Editing a minibinder against a bacterial plasmid stabilization protein

An arginine, with its long stalk and charged tip, stood out on a helix of the target, a bacterial plasmid stabilization protein. The site around it mixed charged and hydrophobic side chains, and a 76-residue minibinder met it with its second and third helices.

Target sequence: MYNLIVKKSVKKDIEDINRDDLQRIADNIRVLKFNPLPPGVKKIKKGKEFYYRLRQGNFRIGYRFDSTEKLIEIIYVRRRSERTYL

Starting binder: QLLSDFERAMERLLRRFAARPPRSRREFNRAFDEILRAFRRAERRSSDDDDIARFLTIFFNVGTRLRELYEASQQQ

Modelled complex:
């Protein structure tokens, strides 16, 4: 099972998310701890780096993982929005 | 100090929920609310950015452990 690290930037991402959605997000993060590459995950290139994106309902969870160190780092939690530039 | 206080509070909550696991969705929601409220209190008291990452990490880890306790309680 992978060990979890959450970036501090996630604080702002979740501060307006209600309890029910937070529960669903937490459940999806739990799944990643058992299998960091579940079906439907997308690999996203950002400049010279990449990360993975898991979709959960109205939310997308961005993360990286290290299979040698058994670490998952949660980078962001974002609501699917019509205005992604904000 | 705030971090260790939060960790101890989460350990106490999990010990209590392990002794008496939530047996319904409503009880799970109440338990999760207790964890969330404790997290929000700790977050508001901290001004250190490094502590924020640790509070978030602990909060989500505790959330996964609560789900495990709930799922175990749903088995015969």
């Amino acid at each position: 099972m992978y060990n979890l690290i959450v970036k501090k930037s996630v604080k702002k991402d979740i501060e307006d998310i209600n309890r029910d959605d937070l529960q669903r997000i937490a459940d999806n993060i739990r799944v990643l701890k058992f299998n960091p590459l579940p079906p439907g995950v997308k690999k996203i290139k950002k400049g010279k780096e990449f990360y993975y994106r898991l979709r959960q309902g109205n939310f997308r969870i961005g993360y990286r993982f290290d299979s040698t160190e058994k670490l998952i780092e949660i980078i962001y939690v974002r609501r699917r929005s019509e205005r992604t530039y904000l | 100090q705030l971090l260790s206080d939060f960790e101890r509070a989460m350990e106490r909550l999990l010990r209590r929920f392990a002794a008496r696991p939530p047996r319904s969705r409503r009880e799970f929601n109440r338990a999760f609310d207790e964890i969330l409220r404790a997290f929000r209190r700790a977050e508001r008291r901290s001004s250190d950015d490094d502590d924020i990452a640790r509070f978030l990490t602990i909060f989500f880890n505790v959330g996964t452990r609560l789900r495990e306790l709930y799922e175990a309680s749903q088995q015969q």

All structures and binding outcomes here were computed, and none was measured. Each mutant was made from the incumbent, the best binder so far, and compared with it.

The predicted effect of N29->K + L36->F + E43->Y + L56->E was a large drop in target engagement. No reliable pose emerged. Binder L56, on helix 3, had nestled against target V6, V10 and I14, so burying a charge there was a plausible cost, though not an isolated one.

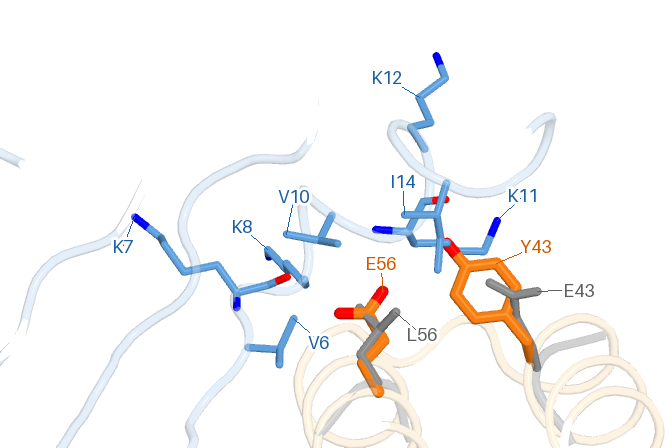
L56->E and E43->Y laid onto the earlier pose near target V6, V10, K11 and I14, with old side chains gray, new ones orange and target residues blue. Each close-up shows one of several predicted models, with close polar atoms joined by dashes; the text goes by what most predictions agree on, which may be fewer bonds.

With F28->N + D49->Y + T57->F + N61->Q, the binder was predicted to hold the target far less firmly. It could not be placed with confidence. The edits had put at risk binder D49's salt bridge to target K8, along with hydrogen bonds to the target's V6 backbone and K33.

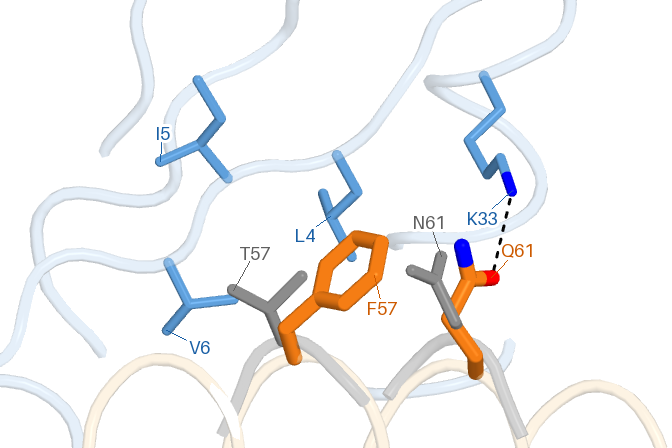
T57->F and N61->Q beside target L4, I5, V6 and K33.

When F32->I + E43->I + E68->D was examined, computed binding was diminished. On helix 2, binder F32 had covered target R19, L22 and Q23, whereas the smaller isoleucine reached only R19. That loss may have outweighed a new salt bridge from binder D68 to target R30.

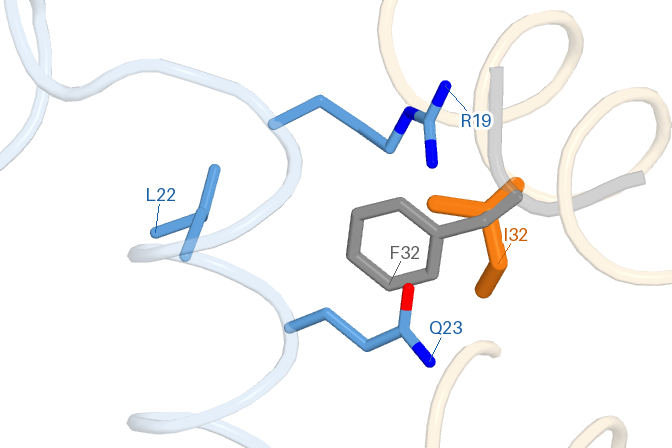
F32->I beside target R19, L22 and Q23.

Incorporating F28->E + R40->K + T57->R reduced predicted affinity. Binder K40 preserved a hydrogen bond to the target's E15 backbone, but E28 gave up packing on target Q23 and sat near target D27, probably repelling it. Binder R57 traded a backbone hydrogen bond for contact with target L4.

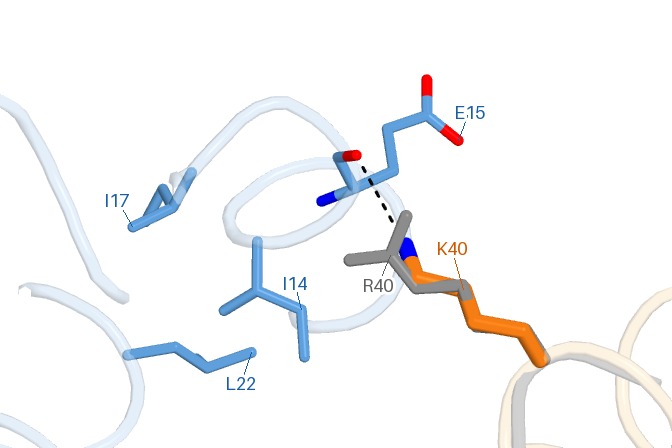
R40->K beside target I14, E15, I17 and L22.

In modelled binding, E43->K + G63->H + T64->S made the binder superior to the incumbent. Binder K43 paired with target E15. On helix 3, H63 lay against target A26 and hydrogen-bonded to D27, where glycine had made no lasting contact, and S64 added a backbone hydrogen bond to target R30. Supplying partners for the target's acids probably helped, and all three edits were carried forward.

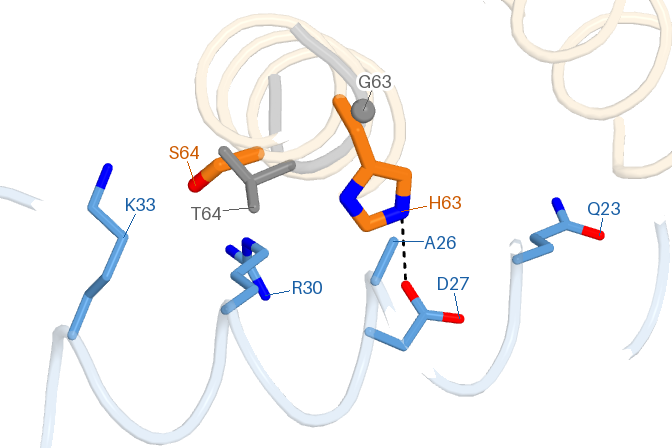
T64->S and G63->H beside target A26, D27 and R30.

F32->L + F59->N + F60->L + E68->K left a much weaker predicted binder, with no dependable pose. The replaced phenylalanines had together covered target V6, R19, L22, Q23, A26 and I29, a surface that smaller side chains presumably could not fill.

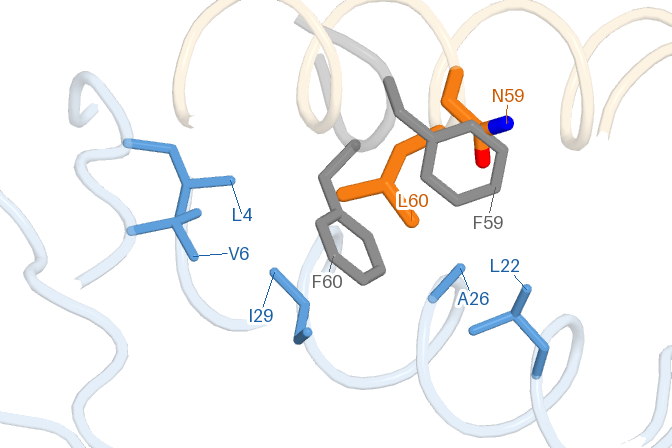
F60->L and F59->N beside target V6, L22, A26 and I29.

Under F32->I + L36->F + F59->E, computed engagement fell far below the incumbent's. The placement was uncertain, but binder L36 and F59 had both leaned on target L22. Extra bulk and a carboxylate may have suited that hydrophobic spot poorly.

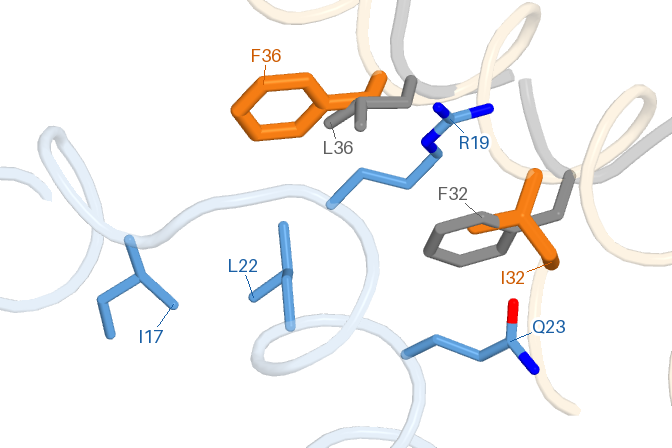
L36->F and F32->I beside target I17, R19, L22 and Q23.

With F28->I + F60->L + E68->K, the modelled grip was far looser, and no convincing pose was found. Leucine may have underfilled binder F60's place against target V6, A26 and I29. Repulsion between binder K68 and target R30 was another possibility.

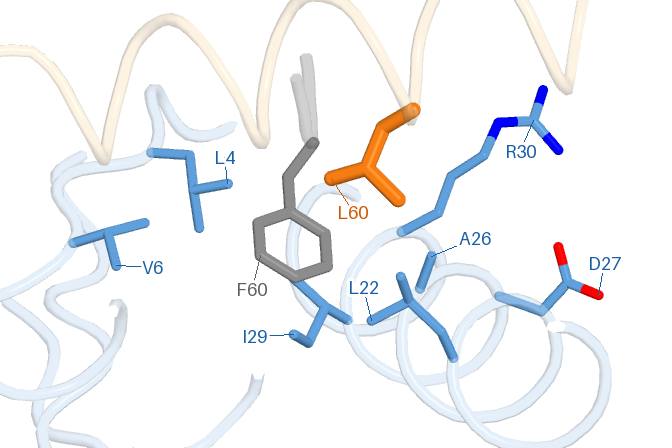
F60->L beside target V6, A26 and I29.

Next came F32->D + F39->L + H63->R + E71->D, which greatly diminished predicted binding. Binder D32 hydrogen-bonded to target Q23, and R63 formed a salt bridge with target D27. However, binder positions 32, 36 and 39 lost their packing on target R19, L22 and I14 respectively, suggesting that new polar links could not replace a close fit along helix 2.

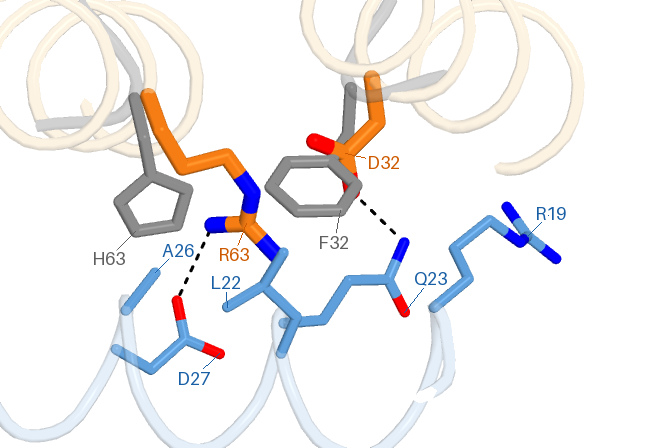
H63->R and F32->D beside target R19, Q23, A26 and D27.

Incorporating F39->Y + I52->K + A53->N + T57->I boosted predicted affinity. Binder N53 took over the hydrogen bond to the target's V6 backbone from T57, while I57 rested on target I5 and V6. Binder K52 kept contact with target K11, and Y39 only grazed the target. The target's strand thus had both a polar and a hydrophobic partner, a plausible source of the gain. All four edits joined the incumbent.

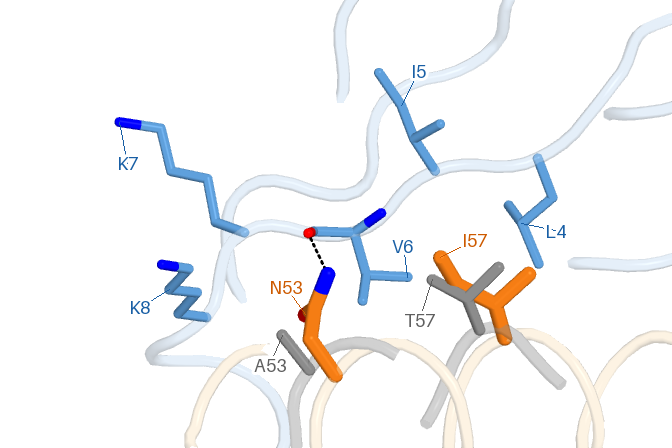
T57->I and A53->N beside target I5, V6 and K8.

For binding the target, F32->S + D33->Q + R40->N was predicted to be far inferior to the incumbent. Target R19 lost both the ring of binder F32 and its salt bridge with binder D33. A hydrogen bond from the new serine to target Q23 apparently offered little compensation.

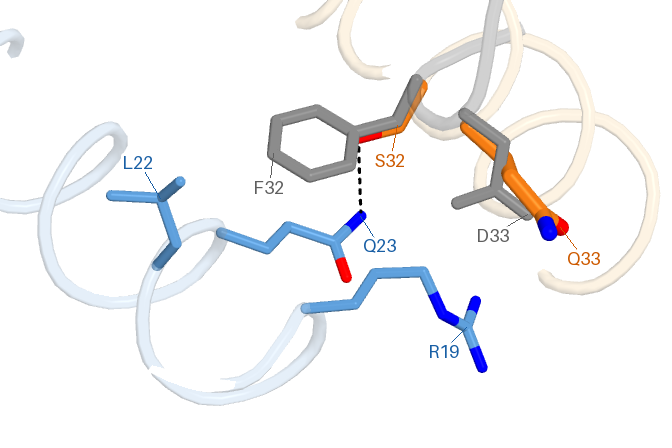
F32->S and D33->Q beside target R19, L22 and Q23.

N29->R + R44->A + E71->D left a binder expected to be about equally good. Binder R29 gained a salt bridge to target D20 but approached the like charge of target R19. The shorter D71 lost the bridge to target R30, and binder position 44 stayed out of contact. Gains and losses may have cancelled, and the incumbent stayed.

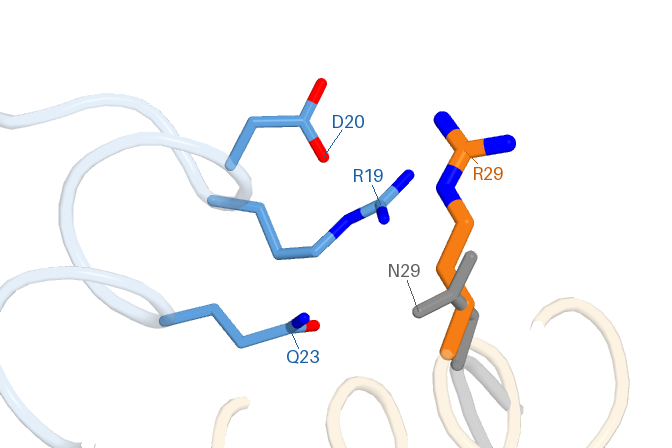
N29->R beside target R19, D20 and Q23.

The computed effect of D33->N + F60->S + R67->L + E71->L was sharply reduced engagement, without a trustworthy pose. The edits removed charged partners for target R19, D27 and R30, and put a small polar residue where a ring had met target L4, A26 and I29. Either kind of loss could have mattered.

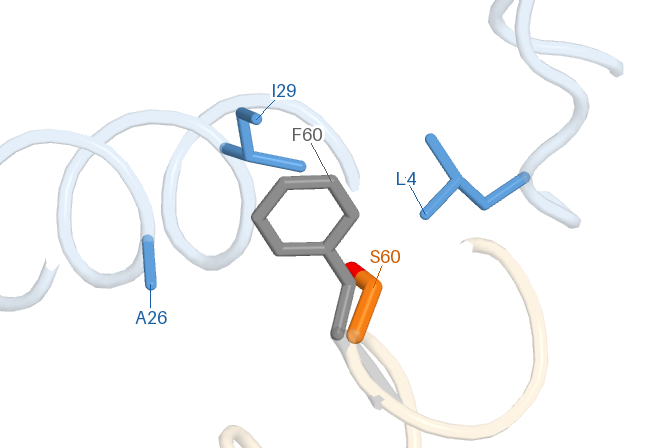
F60->S laid onto the earlier pose near target L4, A26 and I29.

With D33->E + N53->D + H63->V + R67->Y, the binder was expected to hold the target less firmly. Binder E33 still paired with target R19, and D53 gained salt bridges to target K8 and K11. Yet target D27 lost its hydrogen bond from binder H63 and its bridge from R67, which perhaps cost more.

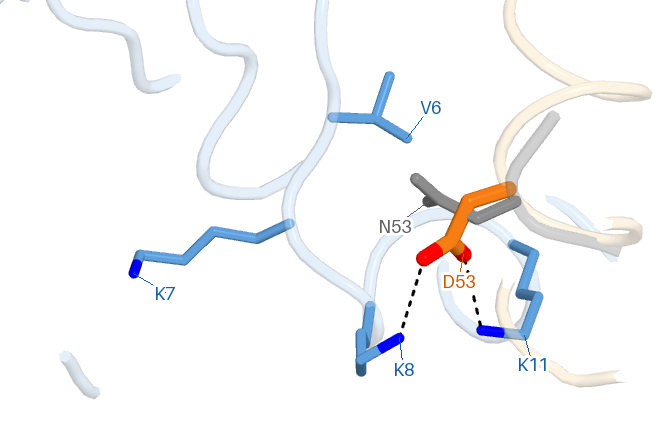
N53->D beside target V6, K7, K8 and K11.

When D33->W + L36->Q + I57->F + H63->K was examined, predicted binding fell steeply. With no secure pose, the cause remained open. Tryptophan could not supply binder D33's charge to target R19, and glutamine brought a polar group to where binder L36 had touched target L22.

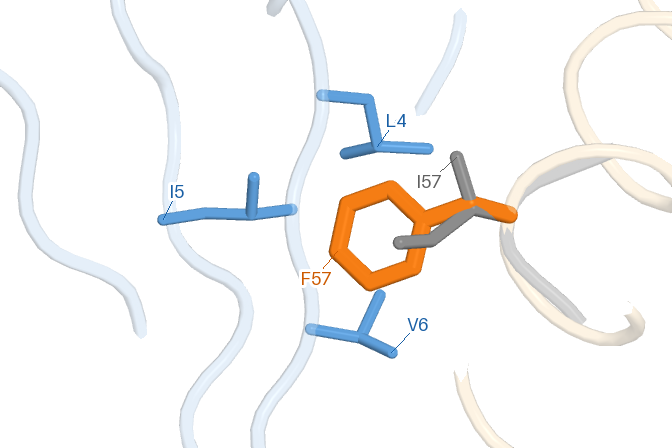
I57->F laid onto the earlier pose near target L4, I5 and V6.

Incorporating F32->Y + D33->G + H63->F + E71->K greatly reduced computed affinity and left the pose unresolved. The acidic partners of target R19 and R30 were gone, and phenylalanine could not reproduce histidine's hydrogen bond to target D27. Glycine may also have loosened the binder's second helix.

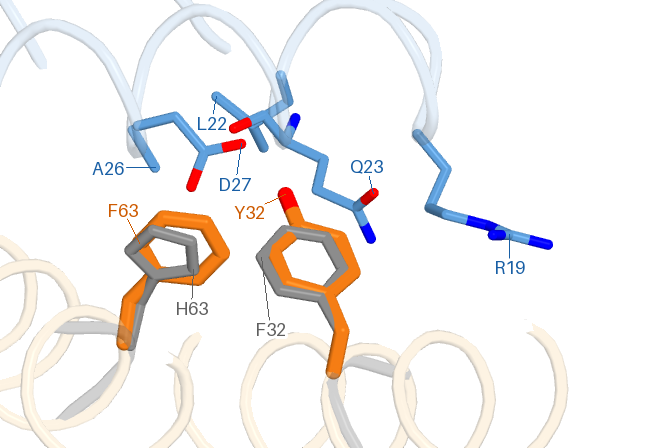
F32->Y and H63->F laid onto the earlier pose near target R19, Q23, A26 and D27.

In predicted binding, N29->R + R67->A + E68->D was roughly on par with the incumbent. Binder A67 gave up the salt bridge to target D27, while binder D68 and R29 formed bridges to target R30 and D20 respectively. The exchange appeared about even, and the edits were not kept.

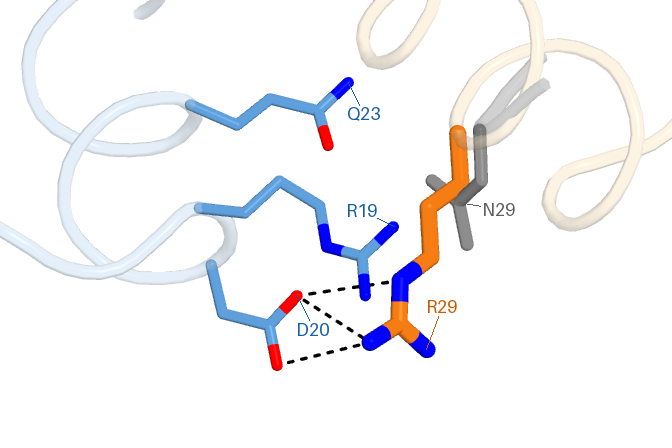
N29->R near target R19, D20 and Q23.

The best design overall carried F39->Y + E43->K + I52->K + A53->N + T57->I + G63->H + T64->S. It was predicted to bind better than the starting design, with a confidently modelled interface.

Final binder: QLLSDFERAMERLLRRFAARPPRSRREFNRAFDEILRAYRRAKRRSSDDDDKNRFLIIFFNVHSRLRELYEASQQQ

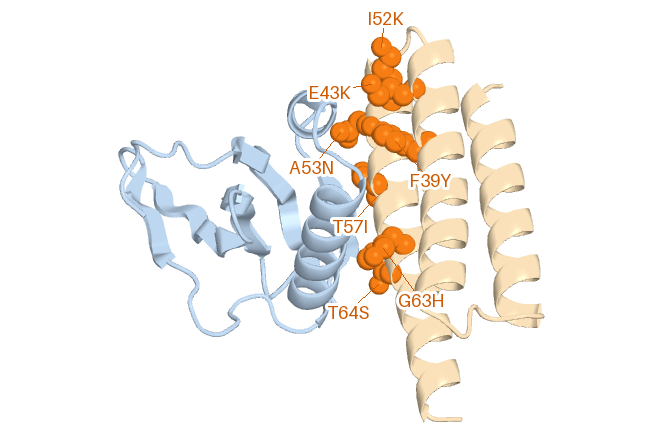
The whole final complex, with the target pale blue, the binder pale orange and side chains changed from the start as orange spheres.

Because edits always came in groups, preferences at single positions remained inferences. The predictions favored a hydrophobic center on the binder: F32 and L36 against target R19, F59 against L22, L56 against V6, V10 and I14, and F60 against L4, A26 and I29. Along the target's strand, they favored a backbone hydrogen bond from binder N53 beside the branched, nonpolar I57.

Around that center they favored complementary polar partners, with binder D33 facing target R19, K43 facing E15, and H63 facing D27. The outer salt bridges of binder R67 and E71 each seemed dispensable when others formed. The predictions argued against shrinking the central side chains or making them polar, replacing binder F32 even with a similar residue, and leaving target R19 or D27 without a polar partner.